User: The surface this antibody Fv covers is a helical patch and a strand, flanked by acidic loops, on an SRCR domain-containing protein from Stichopus japonicus.

Target: MTLRRGSNRGRVGGVRRLGGCRPILLTQHDILKVLLSTATLHPNIRLAGGDLHRKGRVEVLLDGEWGTICDDDWDYNDAFVFCRQLGFKDVDKVRRDAFFGEGTGQIFIDGIECDGTERSITDCPYTSNHNCIHSEDAGVVCTSGKRLD

Starting Fv: VH: DVQLQESGPSLVKPSQTLSLTCSVTGDSDYDGVVSWIRKFPGNRLEYMGYVKYKSRTHYNPSLKSRISITRDTSKNQYYLDLNSVTTEDTATYYCANQNYAYWGQGTLVTVSA VL: DIVLTQSPATLSVTPGNSVSLSCRASQSVPRLLHWYQQKSHESPRLLIKFATFRVSGIPSRFSGSGSGTDFTLSINSVETEDFGMYFCQQYHKRMLTFGGGTKLEIK

Predicted structure:
Amino acid sequence: MTLRRGSNRGRVGGVRRLGGCRPILLTQHDILKVLLSTATLHPNIRLAGGDLHRKGRVEVLLDGEWGTICDDDWDYNDAFVFCRQLGFKDVDKVRRDAFFGEGTGQIFIDGIECDGTERSITDCPYTSNHNCIHSEDAGVVCTSGKRLD
Amino acid sequence: DVQLQESGPSLVKPSQTLSLTCSVTGDSDYDGVVSWIRKFPGNRLEYMGYVKYKSRTHYNPSLKSRISITRDTSKNQYYLDLNSVTTEDTATYYCANQNYAYWGQGTLVTVSA
Amino acid sequence: DIVLTQSPATLSVTPGNSVSLSCRASQSVPRLLHWYQQKSHESPRLLIKFATFRVSGIPSRFSGSGSGTDFTLSINSVETEDFGMYFCQQYHKRMLTFGGGTKLEIK
């Protein structure tokens, strides 16, 4: 029996067969897969205030701070870029008027005009000079289901 | 599911105003964006304009001097007015939602003396 | 104005064969190009948006490709229900225009 030879490693380090009674252990490969999955998360955008991870107030991380997007000119193309950047296939609903509650901090983005093909919401044209208030925070409901690409 | 339906006259005389209504049903959370598109004889499609939240509008420049698109959100209805029509405005008129996934059935409007 | 030129104007095909429909833009429109099907006495039906994204519920035999000025709608193994008109549409810089259409008909 070789387990061997193969290398006992690695297999799956921390595994079940030491001592005959084996605990369930994560391998280095499994740990790496989890880390790689989390590394594909989107650290500079998030959804807040919704009851599901696919919906909420749109928030972006700029200059080390989380802030919101004003709903002026917030439309389907803008939401599509955001939902796809976050890893969803499409947009179910565009929300305005702080539908998911008012955010705090700065309102970083106003007058956003995505064409729908941008990879990041911050690549879309916008202005930072605005007269918005948090009762105008943009939101979105992304479709269930993840992008395959 | 969102449903849209156009209504209005099928015959309008030249120089008059063509007025159509788009009624939206089937979604109480509708975002309020409606576009108007028309199809001429010969299958040419033309975007006319849209109205969106806060009654903001965009119009095809070729129509800007004679088009008006408005809405009544309490009735979930959206209106197209096209002034000073000619026989060249004979077309099938459609309304559609923001992402063009849902279209009305279309209504043929003939402009004839 | 951005002009979309669709070719051919008419495409005759035997069911089961594959076809490609062309849409050429007079100016670059990156991937702001959408494809519609319209059968007789029906409203337009959105098939592909942003050049390559197939809309939910559209059969996988439909696919879109291209960017910039040259775009293609492909139908792998045409079925009898696919006959009708096909239009491309662009929305670059909020200038919406449609192509003249391609009629897909039985050979």

How do they meet?

Model: Every structure and outcome here is a prediction, not a measurement. Numbering is sequential along each chain, and binder residues are marked heavy or light.

Heavy K52, K54 and R56 form salt bridges in the acidic loops, while heavy D27 and D29 pair with target K93 and R95. Heavy Q98, heavy N99, light K49 and light F50 surround target Y76. This design is our initial template, meaning the best so far.

User: Suppose someone swaps in light F53R. Is that an upgrade for binding?

Model: No, a large predicted downgrade. The CDR-L2 phenylalanine rests against target R84 and K89. Arginine may be repelled there, but the variant has no reliable pose to show it.

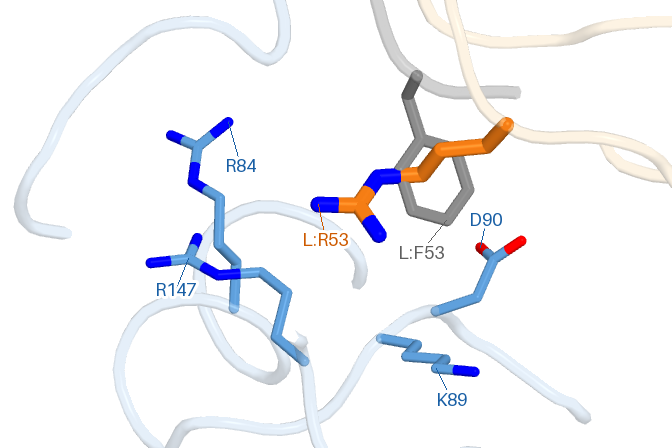
Light F53R near target R84 and K89, with the old side chain gray, the new one orange and target residues blue. The close-ups each come from a single predicted structure, whose polar contacts are dashed; the description keeps to bonds found in a majority of the models.

User: How would you describe the impact of heavy N99H + light L32A?

Model: Positive, by prediction, and this becomes the template. In CDR-H3, histidine lies against target Y76 as asparagine does. In CDR-L1, alanine only grazes target D115 and T117, where leucine packs. These contacts don't explain the gain, and neither mutation is isolated.

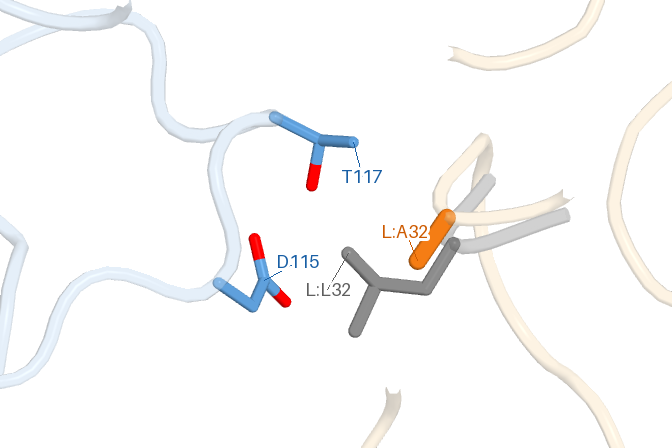
Light L32A beside target D115 and T117.

User: Does heavy K52N lose or gain affinity relative to the template?

Model: Neither, as modelled, so the template stays. This CDR-H2 position gives up its salt bridge to target D73, while heavy Y53 moves its hydrogen bond from target D97 to the target D71 backbone. The bridge seems dispensable, or its loss is offset.

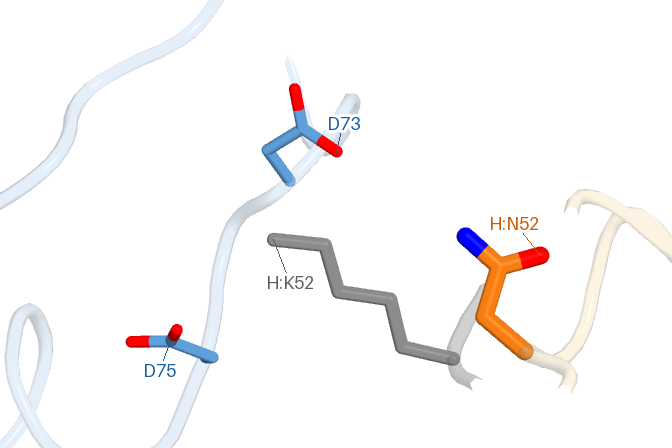
Heavy K52N with target D73 and D75.

User: Would heavy Y53V + light F50D be an upgrade?

Model: No, a severe computed downgrade. In the template, heavy Y53 lies against target R96 and hydrogen-bonds to target D97, while light F50 covers target Y76, F80, G116 and T117. Losing either ring could be costly, but the variant cannot be placed with confidence.

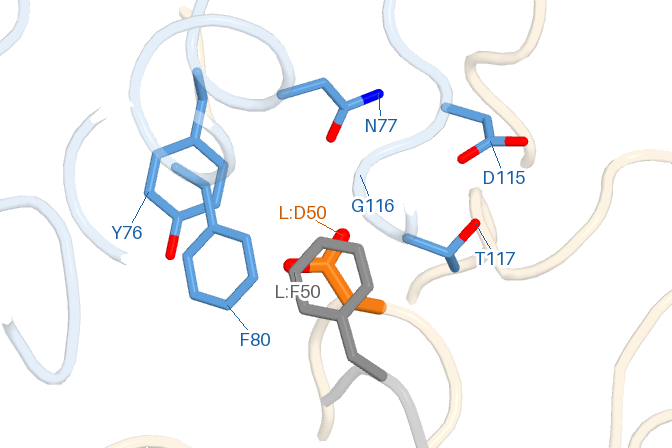
Light F50D among target Y76, F80, G116 and T117.

User: What is the impact of heavy Q98R + light K49I?

Model: Negative, the prediction says. Arginine gains a salt bridge to target D75 but leaves target Y76. Isoleucine, in the framework, loses lysine's hydrogen bond to target Y76 and salt bridge to target D90. Light F50 also slips off that tyrosine. The new bridge apparently cannot repay these losses.

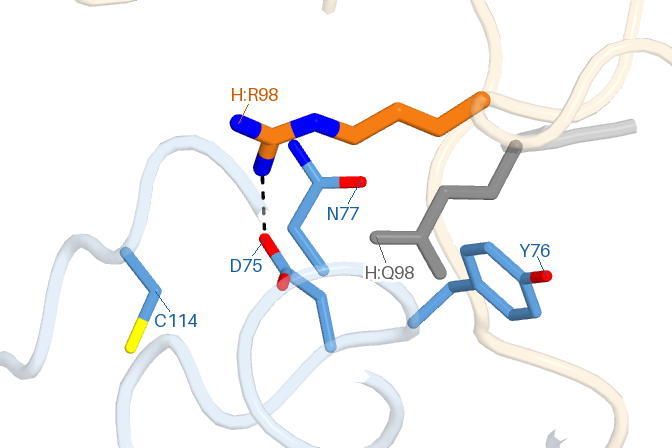
Heavy Q98R near target D75 and Y76.

User: Does light R31G lose or gain affinity?

Model: It gains predicted affinity and becomes the template. Arginine's packing against target T117 mostly disappears, but the light P30 backbone now hydrogen-bonds to that threonine, and heavy K52 gains a bridge to target D75. Glycine may let CDR-L1 settle more comfortably.

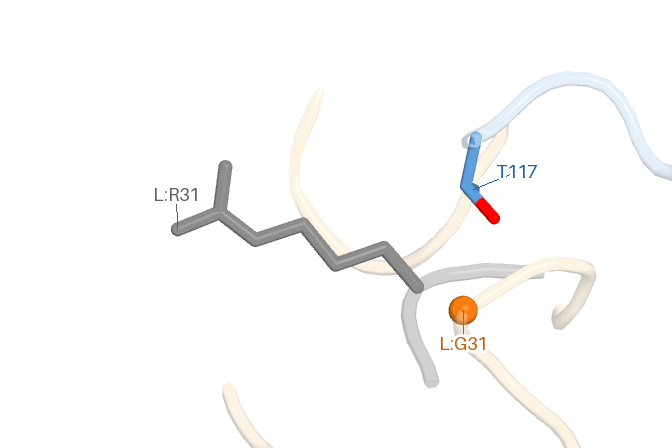
Light R31G beside target T117.

User: Suppose light K49N goes in. Is that an upgrade?

Model: No, a predicted downgrade. Asparagine keeps the hydrogen bond to target Y76 but cannot form the salt bridge to target D90, which also loses contact with light F53. That suggests lysine's charge and reach matter.

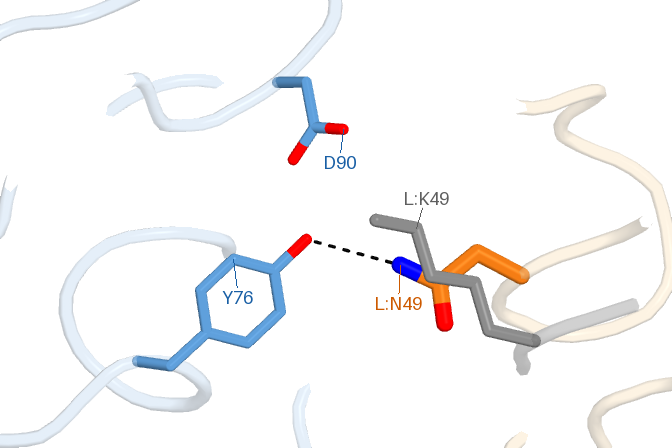
Light K49N with target Y76 and D90.

User: How would you describe the effect of light R94L?

Model: Negligible, as computed, and the template is unchanged. This CDR-L3 arginine only brushes target D73 and E113, and leucine makes no lasting contact. Losing the bridge from heavy K52 to target D75 and the packing of light F53 against target K89 seems to cost little.

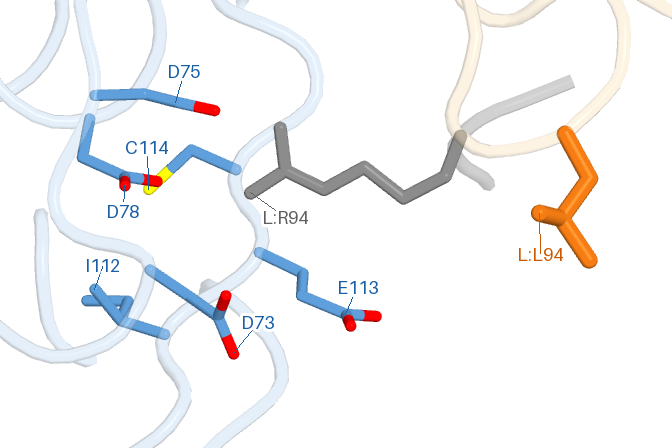
Light R94L near target D73 and E113.

User: Does heavy K52M + light A32N lose or gain affinity?

Model: It gains modelled affinity, and both mutations enter the template. Methionine abandons the bridges to target D73 and D75 and skims target W74 and R96. Asparagine packs against target D115 and hydrogen-bonds to its backbone. Light H92 also reaches that aspartate, and heavy Y53 bonds to target D71. The new hydrogen bonds plausibly help, though the credit cannot be divided.

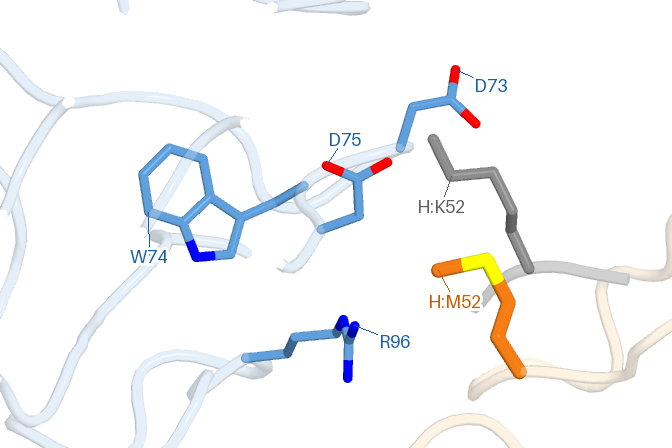
Heavy K52M among target D73, W74, D75 and R96.

User: Would swapping in heavy Q98E be an upgrade?

Model: Yes, a predicted upgrade, and it is carried forward. Glutamine has no stable contact in this template. Glutamate forms a salt bridge with target R96, hydrogen-bonds to the target Y76 backbone and packs against target Y76 and V94. Meanwhile, heavy K54 trades target D71 and D72 for D97. Although the site is largely acidic, the local arginine appears to welcome a negative charge.

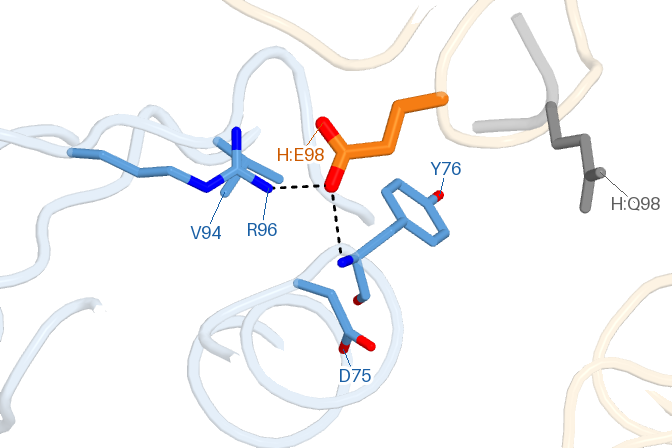
Heavy Q98E with target Y76, V94 and R96.

User: What impact does heavy E98G + light G31D have?

Model: A negative one, by prediction. Glycine loses all of glutamate's contacts, including the bridge to target R96. Light position 31 loses its backbone hydrogen bond to target D115, and the aspartate only grazes target T117. Either loss could contribute.

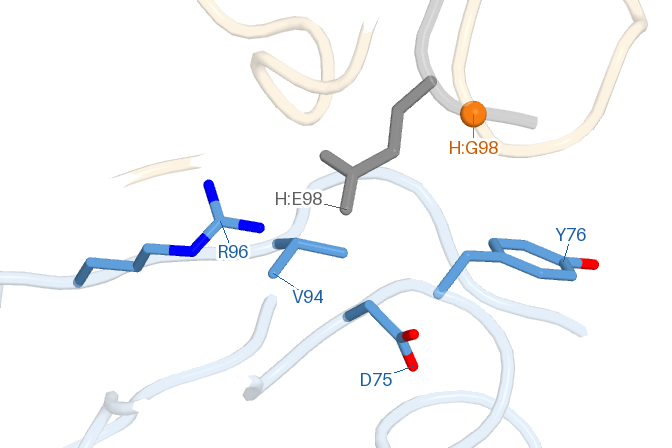
Heavy E98G near target Y76, V94 and R96.

User: Does light N32K lose or gain affinity?

Model: It loses a great deal of predicted affinity. Asparagine hydrogen-bonds to target N77 and the target D115 backbone. Lysine still touches that aspartate but bonds to the target C114 backbone instead. The short amide's fit seems to matter more than an opposite charge.

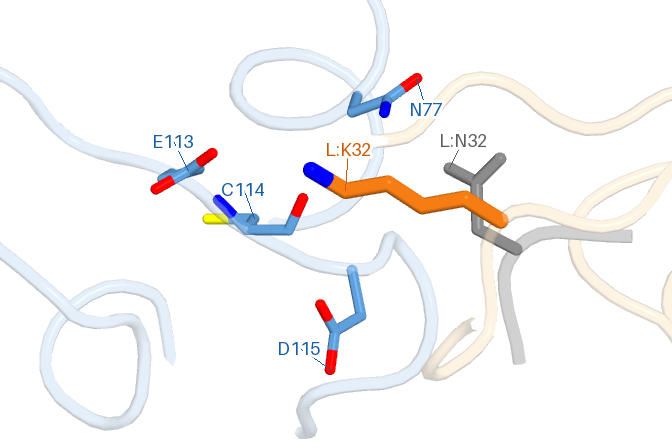
Light N32K among target N77, C114 and D115.

User: Suppose someone introduces heavy R56Y + heavy E98K. An upgrade?

Model: No, a large computed downgrade. Tyrosine drops the CDR-H2 salt bridge to target D73. Lysine loses glutamate's hold on target Y76, V94 and R96, scarcely reaching target V91 and D92. Repulsion from target R96 may add to the damage, though the effects are not separated.

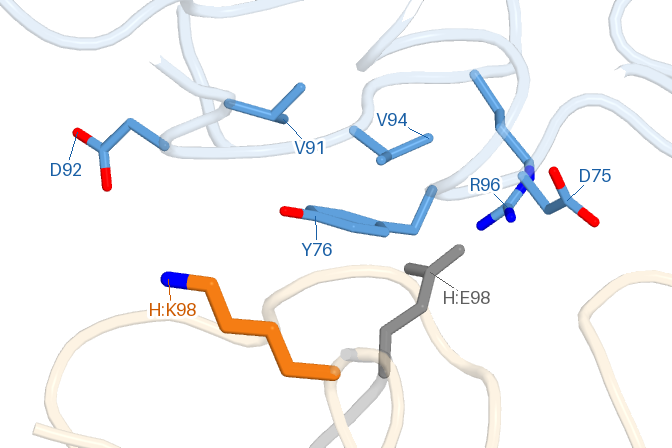
Heavy E98K with target Y76, V91, D92 and R96.

User: How would you describe the impact of heavy E98G + light N32D?

Model: Strongly negative, as modelled. Glycine again removes the bridge to target R96. Aspartate keeps the hydrogen bond to target N77 but loses the one to the target D115 backbone. It also puts an acid against an acid, which may compound the loss.

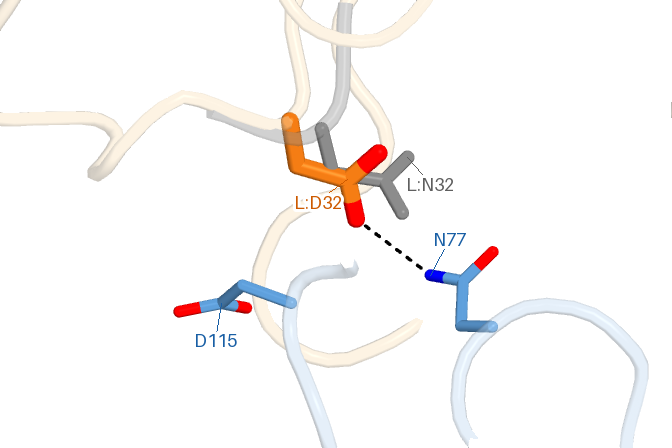
Light N32D beside target N77 and D115.

User: Does light F50N lose or gain affinity?

Model: It is predicted to lose heavily. Phenylalanine packs against target Y76, N77, F80 and G116, whereas asparagine merely skims target F80, D115 and G116. A small polar group apparently cannot cover this aromatic patch.

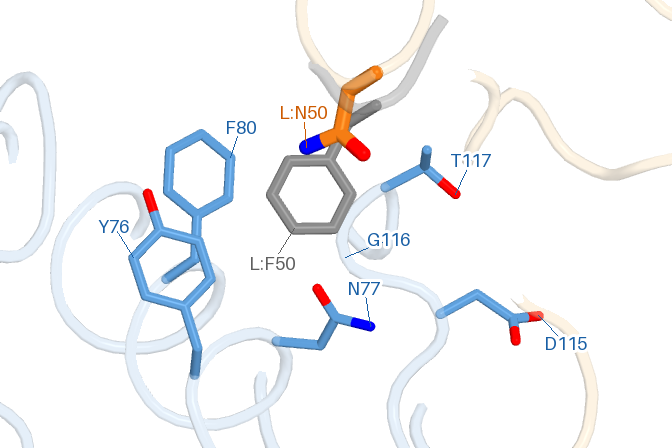
Light F50N among target Y76, N77, F80 and G116.

User: Would light K49F be an upgrade?

Model: No, a downgrade is expected. The ring finds packing against target F80 and R147 but sacrifices the bonds to target Y76 and D90. Every replacement tried here loses the salt bridge, supporting its importance.

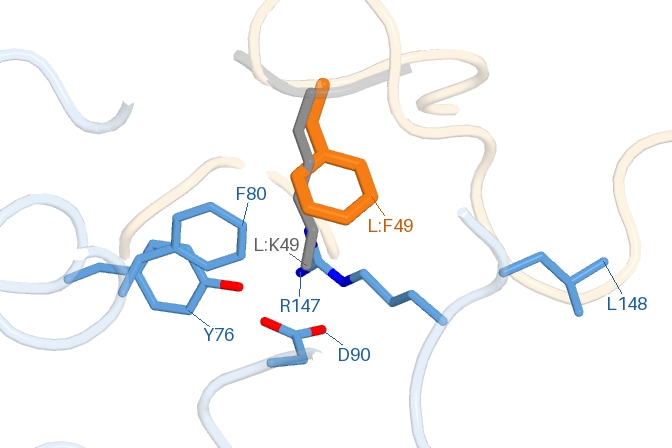
Light K49F near target Y76, F80, D90 and R147.

User: What is the effect of light F50L + light R94N?

Model: Strongly negative, by prediction. Leucine retains target F80 and G116 but loses target Y76 and N77. In this template, light R94 bonds to the target D73 backbone and bridges to target D75, and asparagine does neither. Its earlier tolerance of mutation may therefore no longer apply, so either change could be responsible.

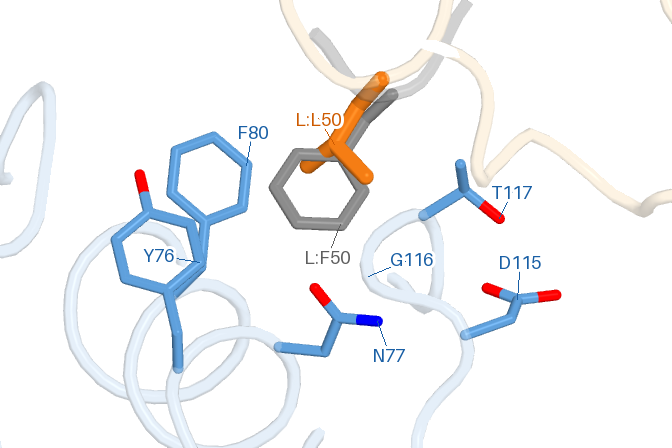
Light F50L with target Y76, N77, F80 and G116.

User: Which design is best overall, and what does this target want from a binder?

Model: The best carries heavy K52M + Q98E + N99H and light R31G + L32N. Its predicted binding is far better than the starting design's, and its interface is modelled with confidence.

Final Fv: VH: DVQLQESGPSLVKPSQTLSLTCSVTGDSDYDGVVSWIRKFPGNRLEYMGYVMYKSRTHYNPSLKSRISITRDTSKNQYYLDLNSVTTEDTATYYCANEHYAYWGQGTLVTVSA VL: DIVLTQSPATLSVTPGNSVSLSCRASQSVPGNLHWYQQKSHESPRLLIKFATFRVSGIPSRFSGSGSGTDFTLSINSVETEDFGMYFCQQYHKRMLTFGGGTKLEIK

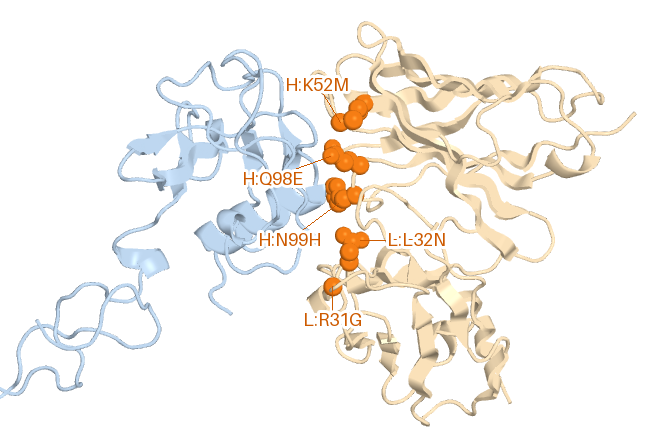
The final complex, with the target pale blue, the binder pale orange and side chains that differ from the start as orange spheres.

The predictions favor aromatic rings at light 50 and 53, over target Y76, F80 and R84. Around them, they favor lysine at light 49 for target D90, glutamate at heavy 98 for target R96, a short neutral amide at light 32 for target N77 and D115, and glycine at light 31.

Heavy Y53, K54 and R56 and light R94 engage the acidic loops, and heavy H99 rests on target Y76, though their individual worth in this design is untested. Heavy 52 seems not to need a charge.

The predictions argue against removing the light-chain rings, putting a charge at light 32, or trading the bridge to target D90 for packing. Above all, they favor matching each side chain to its immediate neighbors over adding positive charge simply because the surface is acidic.